Residue replacements in a nanobody against a helix-turn-helix protein

The target was a DNA-binding helix-turn-helix protein from Eubacteriales.

Target sequence: MKTIDSKSMGERIRHRREELNISREQLAELLDVSPKFIADIECGIRGVSLKRLVLLSTNLLISTDYILFGDSPSSNHIFLELINTCPDTKKLQLINIIKQIIDSYNF

Starting nanobody, numbered sequentially rather than by an antibody scheme: EVQLVESGGGVVQPGGSLRLSCAASGFTISNFVMYWYRQAAGIERELIARITNSGLAQYVDSVKGRFTISRDNSENTMYLQMNSLRAEDTGLYYCAAGEPPYGGGPGTFYWGQGTLVTVSS

All structures and binding effects here were computed, and experiments might show something different.

1. E99D, in the binder's CDR3, gave a predicted loss against the starting design, which remained the baseline. Aspartate kept the negative charge on a side chain one carbon shorter. Neither design could be placed reliably on the target, so no contact explained the difference.

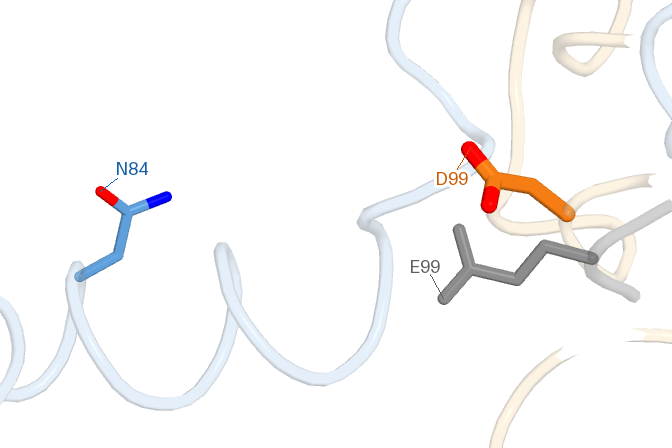
E99D with target Asn84; close-ups show the old side chain in gray, the new one in orange and target residues in blue. Here and below, any dashes link polar atoms that lie close in one sampled model; some don't hold up in repeat predictions, and the text doesn't count them.

2. R50T, in CDR2, was predicted to be neutral. The small, uncharged threonine grazed target Leu30 and Asn59, but the baseline offered no dependable arginine contacts for comparison. Arg50 stayed.

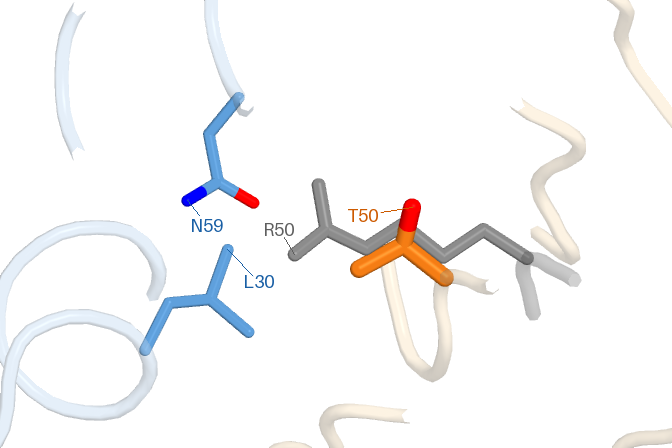
R50T with target Leu30 and Asn59.

3. F109D, in CDR3, scored below the baseline. Exchanging an aromatic ring for a charged group may have removed useful hydrophobic surface, although the binding geometry was uncertain both before and after.

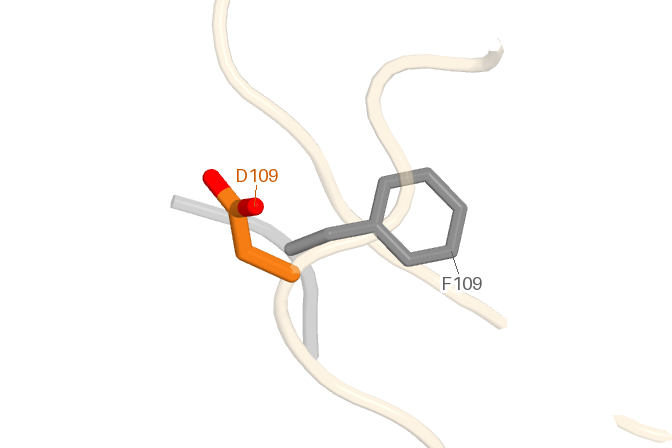
F109D, with the old binder laid onto the new pose and no target residue near enough to draw.

4. G107F, also in CDR3, was predicted to be deleterious. Phenylalanine added bulk and restricted a backbone that glycine had left flexible. Either effect could have mattered, but neither design had a trustworthy pose from which to judge.

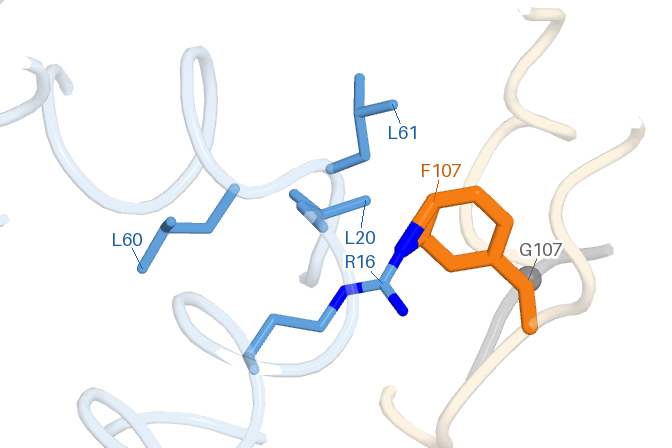
G107F with target Arg16, Leu20, Leu60 and Leu61, the old binder overlaid on the new pose.

5. P100Y, in CDR3, produced a large predicted gain and became the baseline. The nanobody now had a defined pose, in which Tyr100 hydrogen-bonded to target Ser57 and packed against the neighboring Thr58. Tyrosine suited this helical patch by offering both a polar hydroxyl and a broad ring. Removing proline's backbone constraint may also have helped the loop settle.

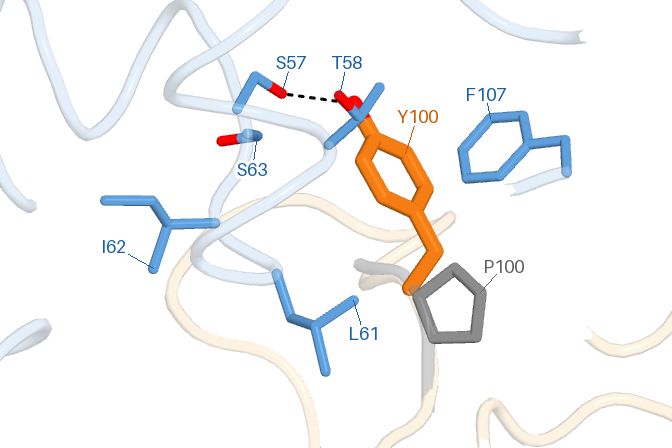
P100Y with target residues including Ser57, Thr58 and Leu61, the old binder overlaid on the new pose.

6. G107S scored far below the new baseline. The backbone of binder Gly107 had hydrogen-bonded to target Arg16 and to the backbone of target Leu61; with serine, the nanobody had no reliable placement. Since both a small and a large side chain had fared worse here, the position probably needed glycine's compactness or its unusual backbone angles.

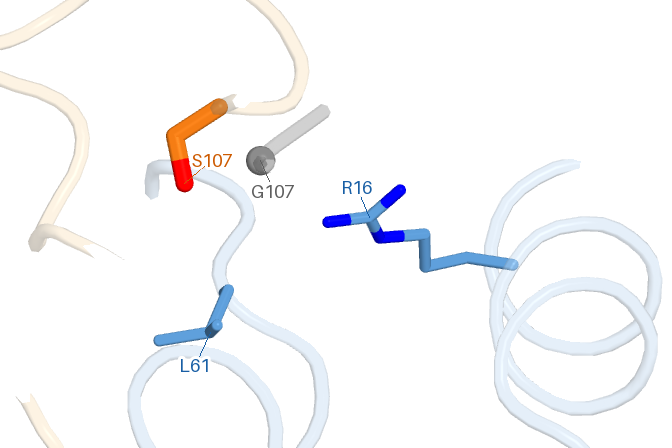
G107S with target Arg16 and Leu61.

7. R50M was predicted to be strongly damaging. Binder Arg50 had rested against target Leu30 and hydrogen-bonded to target Asn59, whereas the candidate lacked a credible pose. Methionine preserved a long, flexible chain but not the charged, hydrogen-donating tip, suggesting that hydrophobic packing alone was insufficient.

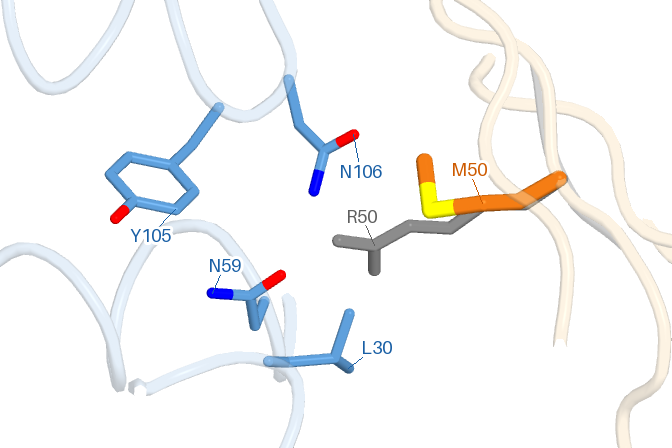
R50M laid onto the earlier pose, with target Leu30, Asn59, Tyr105 and Asn106.

8. R50T, now made alongside Tyr100, caused a large predicted loss. The pose in which arginine met target Leu30 and Asn59 gave way to an uncertain one, plausibly because threonine was too short to sustain those contacts. The same replacement had been neutral in candidate 2, so arginine apparently mattered only once there was an organized interface to support.

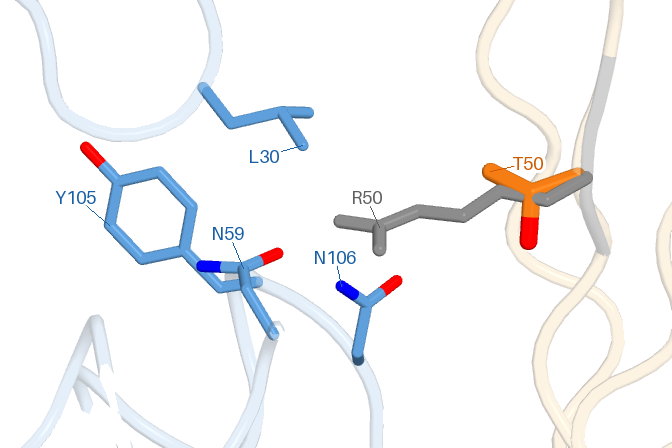
R50T laid onto the earlier pose, with target Leu30, Asn59, Tyr105 and Asn106.

9. With E99L, predicted affinity fell. Glutamate and leucine each only brushed target Leu61, but the pose shifted. Together with the earlier loss for aspartate, this hinted that glutamate's combination of length and charge helped shape CDR3. Its direct contacts did not explain the preference.

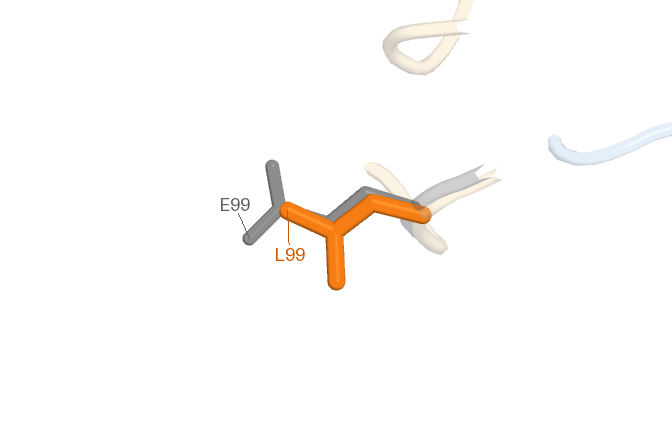
E99L, with no target residue close enough to show.

10. Q58N, in CDR2, was predicted to be beneficial and joined P100Y in the baseline. The shorter amide, like the longer one, made only marginal contact with target Leu30. Elsewhere, however, binder Lys64 gained a salt bridge with target Glu29. The benefit may therefore have been indirect, arising from an adjustment that brought these opposite charges together.

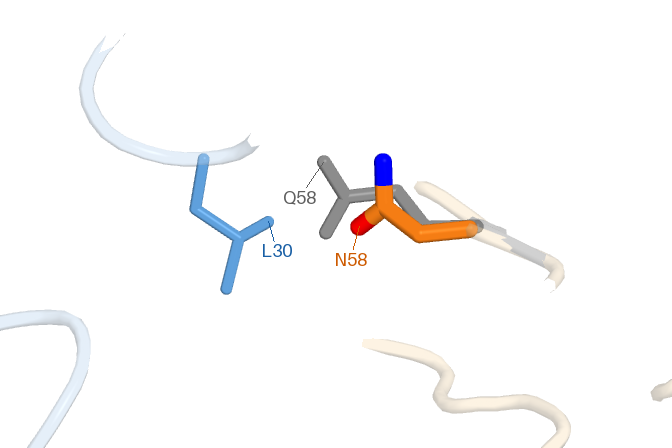
Q58N with target Leu30, the old binder overlaid on the new pose.

11. F27G, in CDR1, was predicted to be tolerated, with no gain, and was not kept. Neither residue made a consistent target contact. Binder Val60 gained packing against target Gln26, while binder Pro101 and Trp111 lost theirs against target Ser63 and Asn21, respectively. These changes may have roughly cancelled.

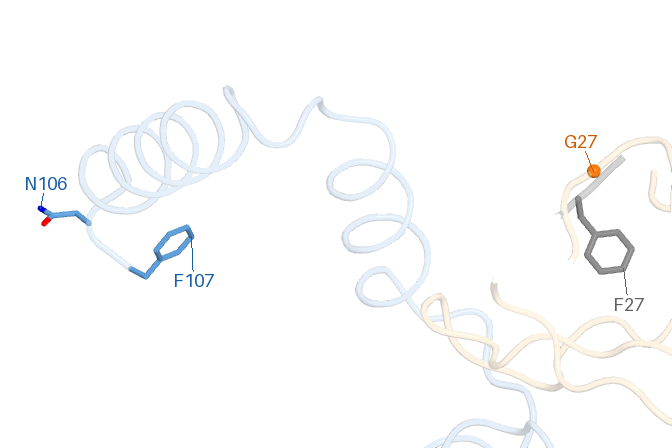
F27G with target Asn106 and Phe107.

12. G105Y, in CDR3, scored below the baseline. The glycine backbone had hydrogen-bonded to target Ser63, including its main chain, whereas tyrosine found no lasting partner. Binder Pro106 gained packing against target Ile62, but Tyr100 of the binder lost its hold on target Ser57 and Thr58. The bulky ring seemed to have rearranged the loop at the expense of more useful contacts.

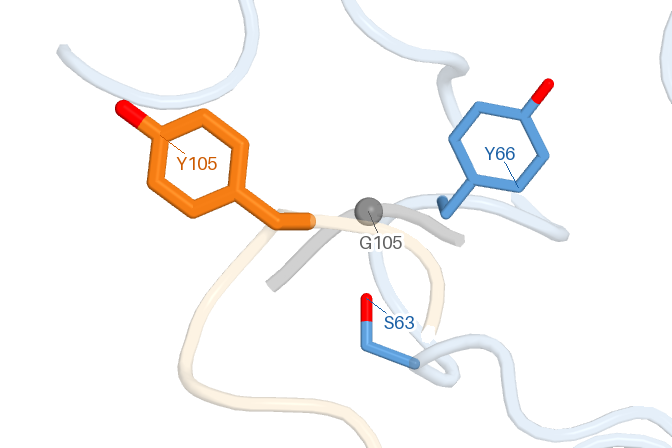
G105Y with target Ser63 and Tyr66.

13. F32A, in CDR1, left predicted affinity about the same and was not carried forward. Neither side chain engaged the target steadily, which was consistent with the ring being dispensable. Packing between binder Pro101 and target Ser63 disappeared without an evident cost.

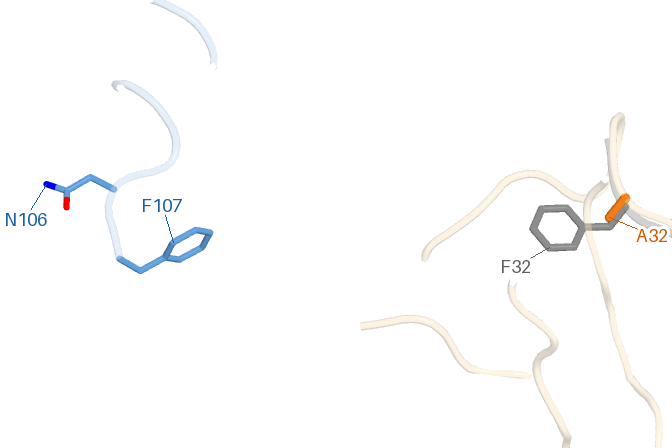
F32A with target Asn106 and Phe107.

14. F109V scored level with the baseline, so Phe109 stayed. Valine packed against target Leu20 as phenylalanine had, although binder Trp111 lost its contact with target Asn21. Set beside the loss for aspartate in the starting design, this suggested that hydrophobic character mattered more here than an aromatic ring.

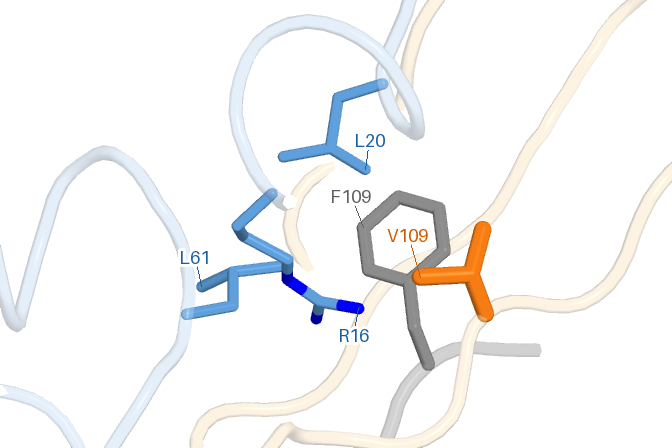
F109V with target Arg16, Leu20 and Leu61.

15. With G98L, in CDR3, predicted affinity fell sharply. Glycine had only skimmed target Leu61, yet the leucine candidate could not be positioned with confidence. There may have been no room for a branched side chain at the base of the loop, or the loop may have depended on glycine's flexibility.

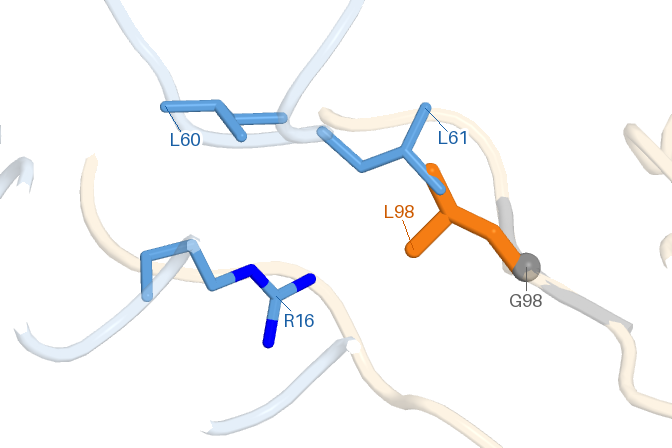
G98L laid onto the earlier pose, with target Arg16, Leu60 and Leu61.

16. F32L was predicted to be deleterious. Position 32 still had no persistent target contact, but binder Tyr100 lost its hydrogen bond to target Ser57 and its packing against target Thr58. Binder Trp111 also left target Asn21, while binder Pro106 gained contact with target Ile62. Because alanine had been tolerated, removal of the ring was an unlikely cause; leucine's branched shape may instead have disturbed CDR3.

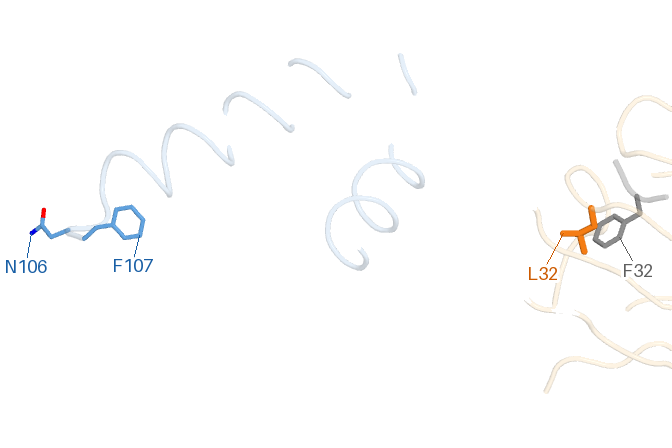
F32L with target Asn106 and Phe107.

17. A57I, in CDR2, was predicted to be advantageous and was kept. Neither alanine nor isoleucine touched the target consistently, so the contacts did not account for the gain. One possibility was that the larger, beta-branched side chain steadied CDR2.

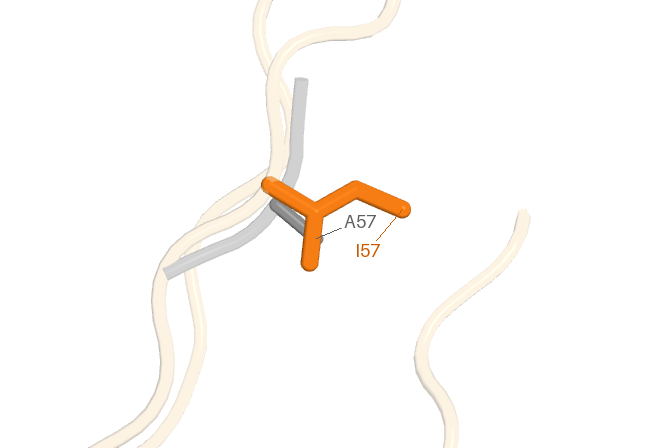
A57I, with no target residue close enough to show.

The best design overall was P100Y+Q58N+A57I. It scored far above the starting nanobody, and its interface was predicted with moderate confidence.

Final sequence: EVQLVESGGGVVQPGGSLRLSCAASGFTISNFVMYWYRQAAGIERELIARITNSGLINYVDSVKGRFTISRDNSENTMYLQMNSLRAEDTGLYYCAAGEYPYGGGPGTFYWGQGTLVTVSS

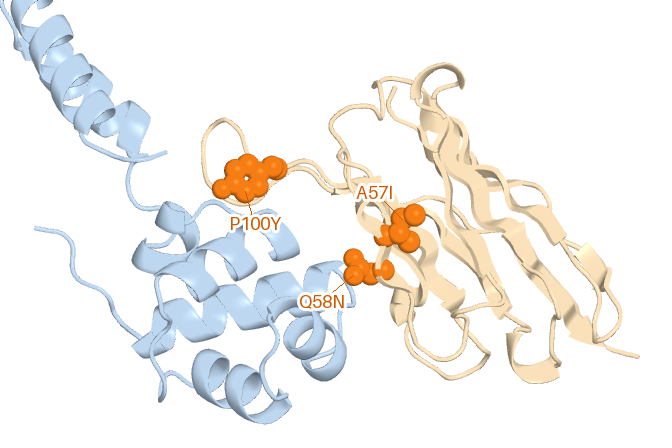
The final complex, with the target in pale blue, the binder in pale orange and the side chains changed by P100Y+Q58N+A57I as orange spheres.

The predictions favored a CDR3 that combined side-chain packing with backbone hydrogen bonds. Tyrosine at binder position 100 supplied a ring and a hydrogen bond at target Ser57 and Thr58. Glycines at binder positions 105 and 107 let the main chain bond to target Ser63, Arg16 and Leu61. Binder Pro101 lay against target Leu61, Ile62 and Ser63, and binder Pro106 against target Tyr66. Opposite target Leu20, a hydrophobic residue was favored at binder position 109, with phenylalanine and valine about equal.

Outside CDR3, the predictions favored a long, hydrogen-donating arginine at binder position 50, reaching target Leu30 and Asn59. Asn58 and Ile57 of the binder appeared to help indirectly. The framework also took part, though these positions were never varied: Tyr37 met target Leu20 and Asn21, Leu47 met target Ile22 and Gln26, and Trp111 met target Asn21.

The binder changes to avoid, by these predictions, were adding side chains at glycines 98, 105 and 107, replacing Arg50 once the interface had formed, and placing aspartate at 109, aspartate or leucine at 99, or leucine at 32. Several of these positions made little or no contact with the target, so a sparse set of contacts did not mean that a residue was free to change.